# Side-chain swaps in a minibinder against an RCK C-terminal domain-containing protein

The target was an RCK C-terminal domain-containing protein from Bacillota.

Target sequence: MRVFSEWLSGLQRASGGSVQYTVAEGEGVFENVKRIAAFSGERIVLLGRRGGVKVEGSGLSLGRYDAGDVVVCGTIARVTRL

Starting binder sequence: DLLERFREIIKNADTEELFEAADELLRLAKKYREEDPELYEEIARLIKEGAQNKNFAQVVLVNYINYDPDDEEVPYEVLAEAAEVAQQALAQ

Predicted structure:
């Protein structure tokens, strides 16, 4: 299992205020979100202190929000770093 | 009646219509906070009640996440209270 090394790499990047994410079947967890610039069932744009990500798919919705962590539910087809 | 119209909007509105409704209700809440505190409290309660609906809950949270402290048009206390309800609604 190499999840630990990926986790460490994520922590190092997150220190810069970038949106950090993990996508699993049916949902994605996005951290360090400061602003939501676009929101629809097909496209959600999440911005951090620096840069952000574009989430594209279908049936997209917010599944949860807690302390800067945004969960996006639905079919996530693509995540593009902005 | 504002309350009845809002309940209809929650039942039938798409996401864009819900964003427009939230924006209007928050603006009205700020307008009446000093002029008509009873109406202010009614609007605040309506936003919190609506936040129990998952579609409106996500609209409330987008507004809460996007809150700009330099924007004097949005009553933060109303939005923050509704956001707590919205978080619970989405967690279920």
């Amino acid at each position: 299992m190499r999840v630990f090394s990926e986790w460490l790499s994520g922590l190092q990047r997150a220190s810069g205020g970038s949106v950090q994410y993990t996508v699993a079947e049916g949902e994605g967890v996005f951290e360090n979100v400061k602003r939501i610039a676009a929101f629809s069932g097909e496209r959600i744009v999440l911005l951090g202190r620096r840069g952000g990500v574009k989430v594209e798919g279908s049936g997209l919705s917010l599944g949860r929000y807690d302390a800067g962590d945004v969960v996006v539910c639905g079919t996530i087809a693509r995540v593009t770093r902005l | 009646d504002l309350l009845e119209r809002f309940r209809e909007i929650i039942k039938n509105a798409d996401t864009e219509e819900l964003f427009e409704a939230a924006d209007e209700l928050l603006r009205l809440a700020k307008k009446y906070r000093e002029e008509d505190p009873e109406l202010y409290e009614e609007i605040a309660r309506l936003i919190k009640e609506g936040a129990q609906n998952k579609n409106f809950a996500q609209v409330v949270l987008v507004n809460y996440i996007n809150y700009d402290p330099d924007d004097e048009e949005v009553p933060y206390e109303v939005l923050a209270e509704a956001a707590e309800v919205a978080q619970q609604a989405l967690a279920q």

All structures and binding effects described here came from computation, not experiment.

## 1. Gln87Trp/Leu90Glu

The Gln87Trp/Leu90Glu candidate was predicted to bind far less well than the starting design, the initial template. In binder helix 5, Gln87 had packed against target Tyr65 and hydrogen-bonded to its backbone, while Leu90 grazed target Leu62, Gly63 and Arg64. No reliable complex emerged; either the bulky indole or the new charge may have fitted poorly.

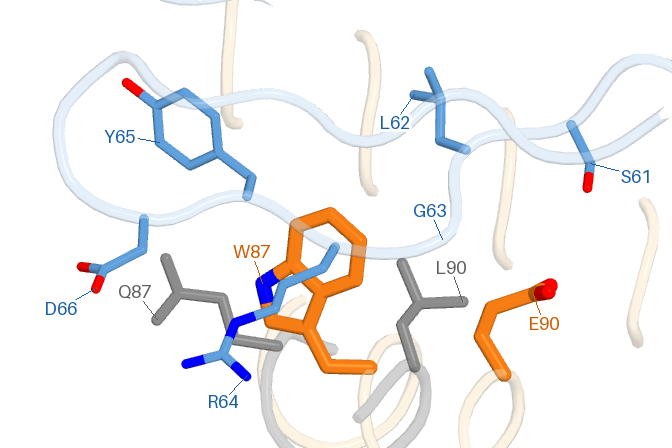
Gln87Trp/Leu90Glu beside target Leu62 to Tyr65, with old side chains gray, new ones orange and target residues blue. Each close-up shows one of several predicted models, with close polar atoms joined by dashes; the discussion ignores those that don't recur across predictions.

## 2. Leu39Lys/Gln87Ala

With Leu39Lys/Gln87Ala, predicted affinity was about the same as the template's, and the swaps were not kept. Binder position 39, in helix 3, made no lasting target contact with either side chain. Ala87 lost the hydrogen bond and only brushed target Tyr65, suggesting that this bond was dispensable.

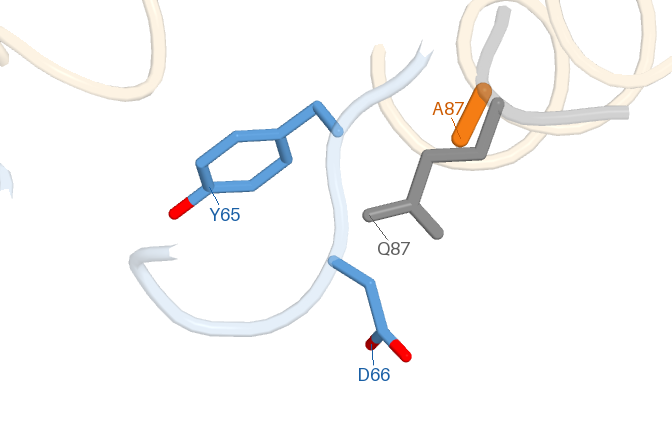
Gln87Ala beside target Tyr65 and Asp66.

## 3. Ala22Leu/Gln87Asn

Ala22Leu/Gln87Asn was modelled as binding more strongly and became the template. Asn87, an amide one carbon shorter than glutamine, kept the bond to the backbone of target Tyr65 but packed against target Arg64 instead. Binder position 22, in helix 2, had no persistent target contact before or after, though leucine might have firmed up the fold. Neither swap could be credited alone.

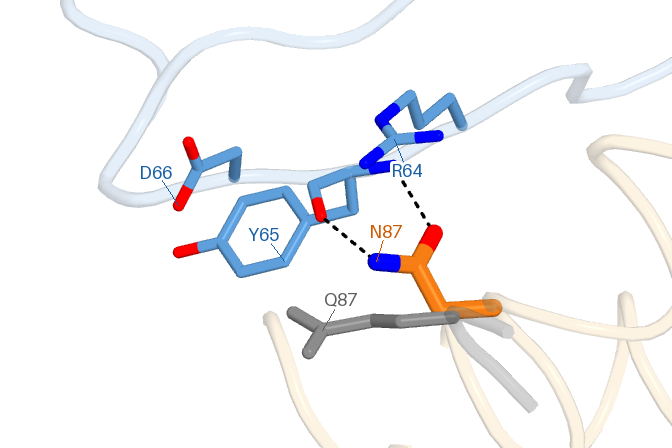
Gln87Asn beside target Arg64, Tyr65 and Asp66.

## 4. Gln58Lys/Leu61Phe/Leu90Ala

With Gln58Lys/Leu61Phe/Leu90Ala in place, the binder was expected to bind far worse. In its helix 4, Gln58 had lain against target Phe39 and Ser61 and hydrogen-bonded to the backbone of target Leu62. Binder Leu61 had skimmed target Leu62 and Tyr65, and binder Leu90 had covered target Leu62 and Gly63. The candidate could not be placed with confidence, perhaps because lysine replaced an amide poorly, phenylalanine crowded the surface or alanine left it uncovered.

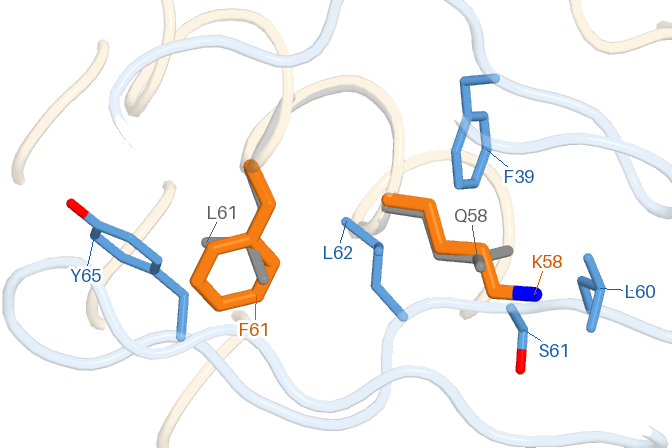
Gln58Lys/Leu61Phe, laid onto the template's pose, near target Phe39, Leu62 and Tyr65.

## 5. Gln58Asn/Leu90Trp

Gln58Asn/Leu90Trp appeared to impair predicted binding severely. Yet Asn58 kept the glutamine's contacts and added packing against target Leu62, as did binder Leu61. Trp90 left target Leu62, packed against target Gly63, Arg64 and Cys73, and hydrogen-bonded to the Gly63 backbone. These contacts did not explain the decline: a richer interface was not necessarily a better one.

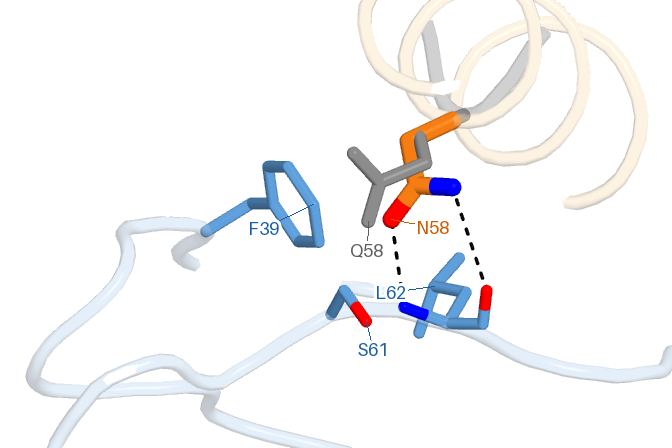
Gln58Asn beside target Phe39, Ser61 and Leu62.

## 6. Leu61Glu/Val62Ser/Leu90Ala

The computed verdict on Leu61Glu/Val62Ser/Leu90Ala was much weaker binding. Binder Val62, in helix 4, had rested on target Ile36 and Phe39, a hydrophobic pair suited to its methyl groups. No dependable binding geometry was found. Making binder positions 61 and 62 polar while trimming Leu90 plausibly removed too much nonpolar surface.

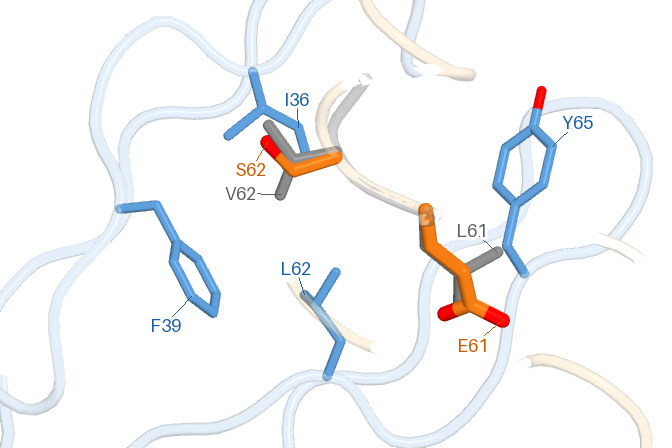
Leu61Glu/Val62Ser, laid onto the template's pose, near target Ile36, Phe39, Leu62 and Tyr65.

## 7. Phe19Val/Asn66Phe/Leu90Gly

Phe19Val/Asn66Phe/Leu90Gly was predicted to leave the binder far less able to bind. Its Phe19, in helix 2, had packed against target Phe39. Its Asn66, in helix 4, had touched target Arg35 and Ile36 and hydrogen-bonded to the Ile36 backbone. The complex became uncertain, and each swap offered a possible cause: a lost aromatic ring, a lost amide or a helix-loosening glycine.

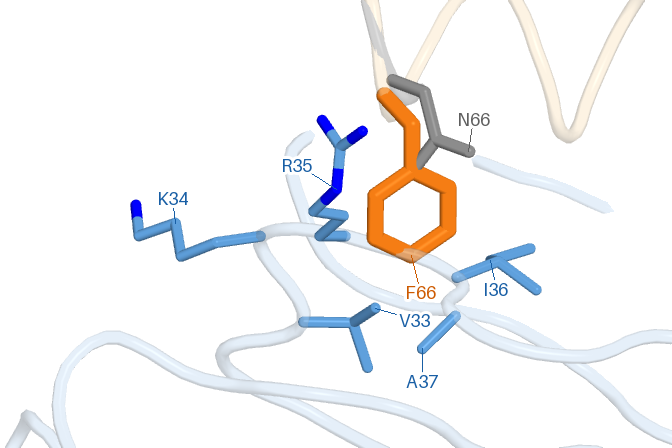
Asn66Phe, laid onto the template's pose, near target Arg35 and Ile36.

## 8. Gln58Ser/Asn66Lys/Ala91Lys

The modelled affinity of Gln58Ser/Asn66Lys/Ala91Lys was far below the template's. The swaps removed both helix 4 amides that had bonded to target backbone, and no convincing pose remained. Serine may have been too short to reach target Leu62. The lysines may also have been repelled, since binder Asn66 had touched target Arg35 and binder Ala91 had grazed target Gly63 and Arg64.

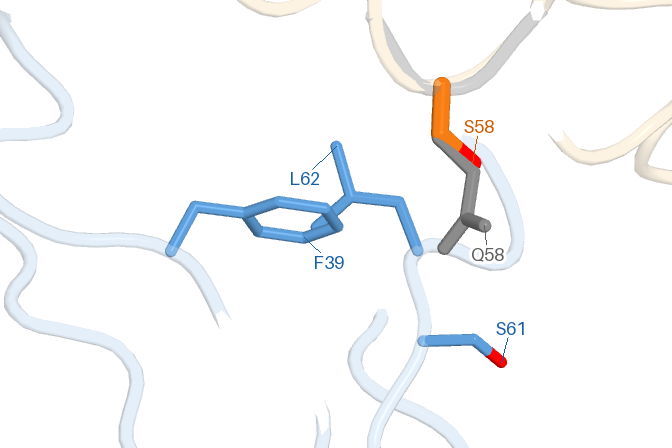
Gln58Ser, laid onto the template's pose, near target Phe39, Ser61 and Leu62.

## 9. Val62Phe/Asn66His/Leu90Phe

Val62Phe/Asn66His/Leu90Phe was computed to bind much less strongly. Rings replaced three binder side chains that had lain against the target's strands, and the candidate lacked a reliable pose. Phe62 may have been too large for the space by target Ile36 and Phe39, while histidine, though polar, need not reproduce asparagine's bonding geometry.

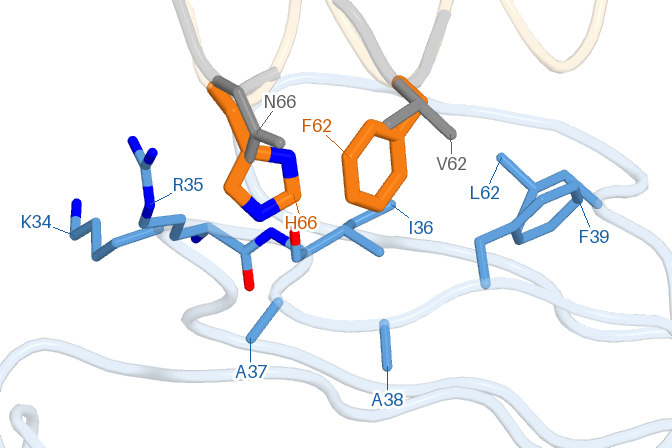
Val62Phe/Asn66His, laid onto the template's pose, near target Arg35, Ile36 and Phe39.

## 10. Ile65Ala/Leu90Val

With Ile65Ala/Leu90Val, the binder was expected to bind better, and this candidate became the template. In helix 4, Ile65 had packed against target Arg35, Ile36 and Tyr65; alanine kept the latter two. Val90 retained target Leu62 and Gly63, and binder Gln58 and Leu61 gained packing against target Leu62. The smaller side chains may have let the helices settle closer, although their contributions were not separated.

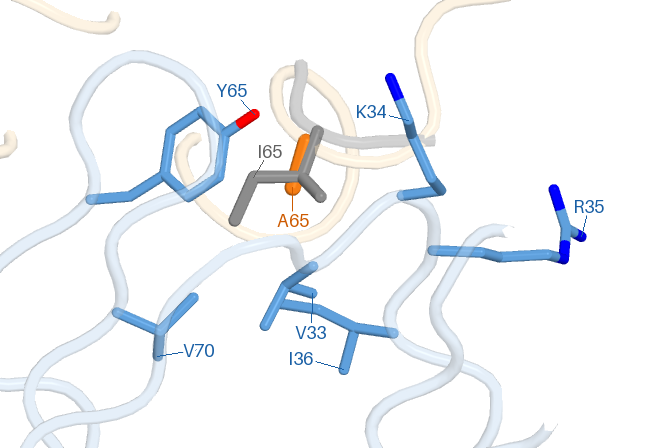
Ile65Ala beside target Arg35, Ile36 and Tyr65.

## 11. Asp14Glu/Gln58Asn/Val90Leu

Asp14Glu/Gln58Asn/Val90Leu appeared to improve predicted binding and was carried forward. Binder position 14, in a loop, made no lasting target contact either way. Asn58 gave up target Ser61 but kept Phe39, Leu62 and the backbone bond. The restored Leu90 packed only against target Gly63, and binder Leu61 shifted from target Leu62 to Arg64.

The contacts did not account for the gain. However, Asn58 was evidently acceptable here, making Trp90 the likelier liability in candidate 5, albeit on a different template.

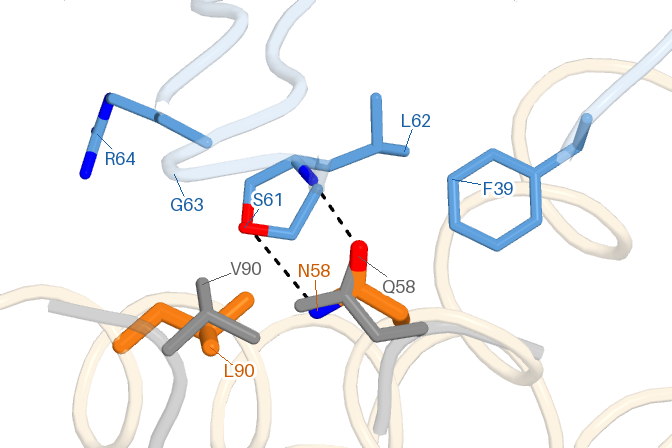
Gln58Asn/Val90Leu beside target Phe39, Leu62 and Gly63.

## 12. Arg7Lys/Leu61Ala

For Arg7Lys/Leu61Ala, the prediction was sharply worsened binding. Binder Leu61 had packed against target Arg64 and Tyr65, and the candidate yielded no trustworthy complex. Arg7Lys conserved the charge at a helix 1 position without steady target contact, so lost leucine packing was the more probable cause.

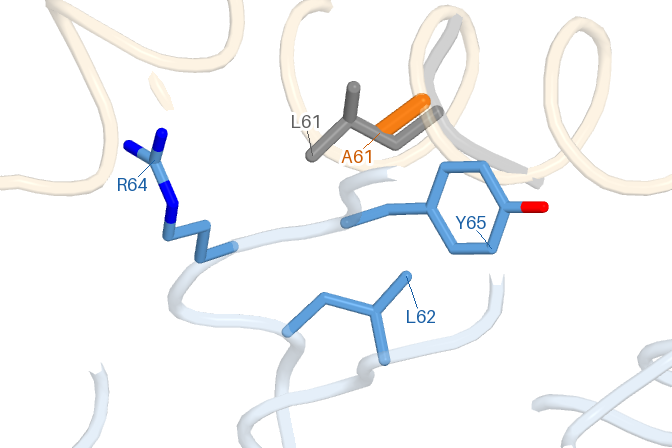
Leu61Ala, laid onto the template's pose, near target Leu62, Arg64 and Tyr65.

## 13. Tyr64Ile/Ala65Pro

Tyr64Ile/Ala65Pro was predicted to make the binder far less able to bind. Both binder residues had packed against target Tyr65, and Ala65 also against target Ile36. No pose could be assigned confidently. Isoleucine removed an aromatic partner for the target's ring, while proline, lacking a backbone NH, may have distorted helix 4.

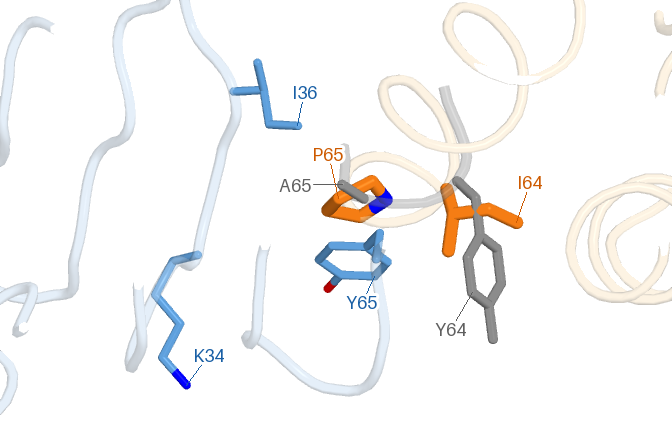
Tyr64Ile/Ala65Pro, laid onto the template's pose, near target Ile36 and Tyr65.

## 14. Asn58Trp/Asn66Asp

Computed affinity for Asn58Trp/Asn66Asp was much lower than the template's. The binder's asparagines had bonded to the backbone at target Leu62 and Ile36, and without them its placement was uncertain. Tryptophan may have crowded target Phe39. Aspartate matches asparagine in size but cannot donate a side-chain hydrogen bond, a possible loss despite the nearby positive charge of target Arg35.

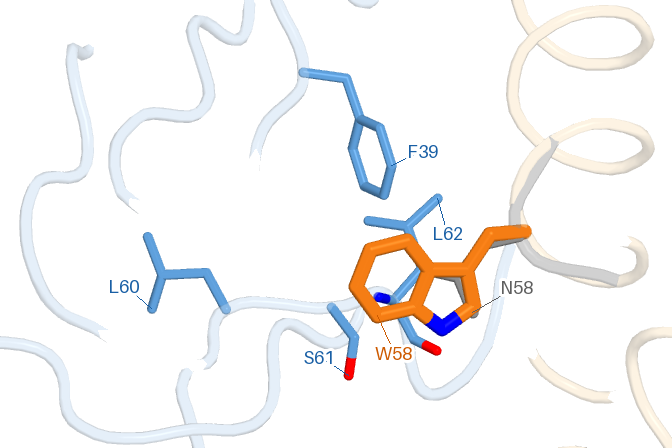
Asn58Trp, laid onto the template's pose, near target Phe39, Ser61 and Leu62.

## 15. Asn58Ile/Ala65Leu/Asn87Ala

Asn58Ile/Ala65Leu/Asn87Ala was modelled as binding far more weakly. The swaps removed the amides that had bonded to target Leu62 and Tyr65 and added bulk beside target Ile36, leaving no credible pose. Because Ala87 had been tolerated in candidate 2, suspicion fell mainly on the helix 4 swaps.

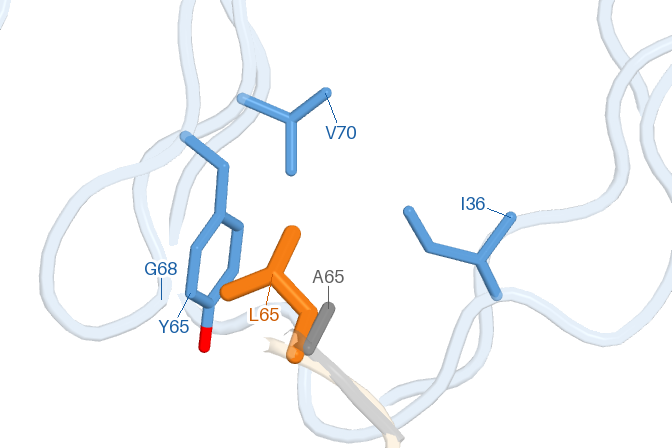
Ala65Leu, laid onto the template's pose, near target Ile36, Tyr65 and Val70.

## 16. Phe19Tyr/Leu90Met

With Phe19Tyr/Leu90Met, the binder was expected to bind much worse. Its Phe19 had packed against target Phe39 and its Leu90 against target Gly63. Although both swaps were conservative, no reliable complex emerged. A buried hydroxyl or a more flexible chain might have been costly, but the earlier contacts gave no clear explanation.

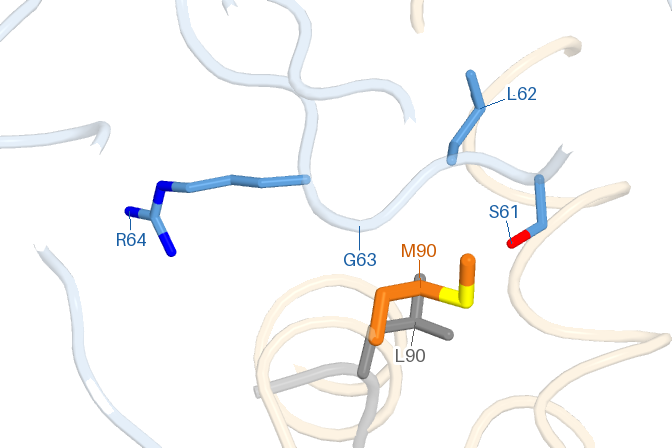
Leu90Met, laid onto the template's pose, near target Leu62, Gly63 and Arg64.

## 17. Val62Thr/Ala65Thr

Val62Thr/Ala65Thr appeared to weaken predicted binding greatly. Binder Val62 and Ala65 had shared target Ile36, with target Phe39 and Tyr65 as their respective other partners. The candidate's position could not be established. Threonine resembles valine in shape, so hydroxyls on this hydrophobic patch were a plausible cause, as was threonine's weak preference for helices.

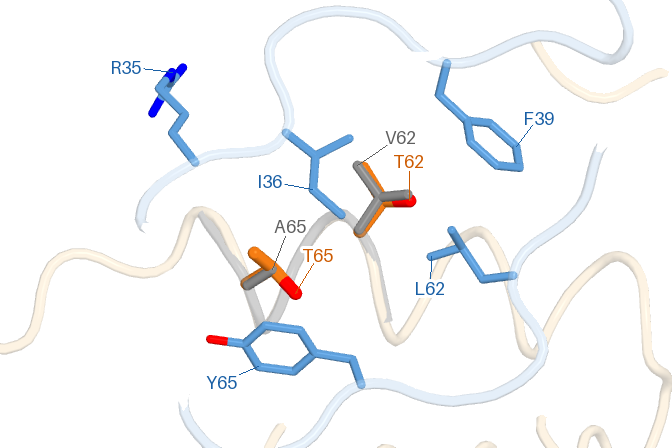
Val62Thr/Ala65Thr, laid onto the template's pose, near target Ile36, Phe39 and Tyr65.

## The resulting design and what the target favored

Candidate 11 was the best overall, predicted to bind far better than the starting design, with a confidently modelled interface. It carried Asp14Glu/Ala22Leu/Gln58Asn/Ile65Ala/Gln87Asn, with position 90 returned to leucine.

Final binder sequence: DLLERFREIIKNAETEELFEALDELLRLAKKYREEDPELYEEIARLIKEGAQNKNFANVVLVNYANYDPDDEEVPYEVLAEAAEVANQALAQ

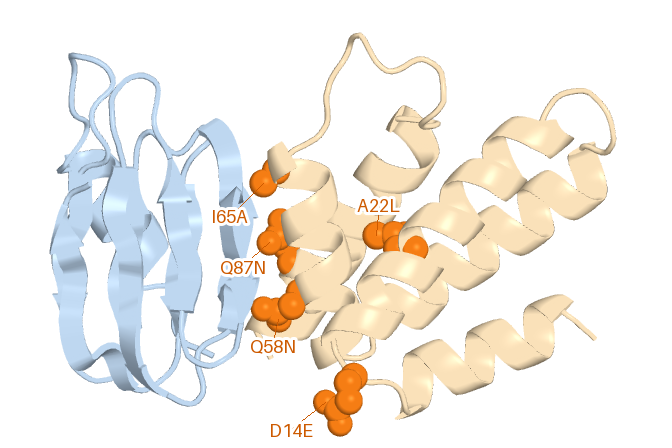
The final complex, with the target pale blue, the binder pale orange and side chains that differ from the start as orange spheres.

Since every candidate combined swaps, the preferences at single positions remained inferences. The predictions favored a binder whose helix 4 laid a nonpolar face across the target's strands. Binder Val62 and a small Ala65 covered target Ile36; binder Leu61, Tyr64 and Ala65 met target Tyr65; and binder Thr15, Phe19 and Val62 met target Phe39.

They also favored neutral amides that bonded to target backbone: asparagine or glutamine at binder position 58 for target Leu62, and asparagine at binder position 66 for target Ile36. Binder Asn87 added a seemingly less essential bond to target Tyr65, and binder position 90 suited leucine or valine over target Gly63.

The combinations to avoid, on these predictions, were those that removed the amides at binder positions 58 or 66, put polar groups at 61, 62 or 65, shortened Leu61, placed proline in helix 4, or added aromatic bulk at 58, 61, 62 or 90. Close-fitting side chains of modest size were favored over larger ones that merely reached more of the target.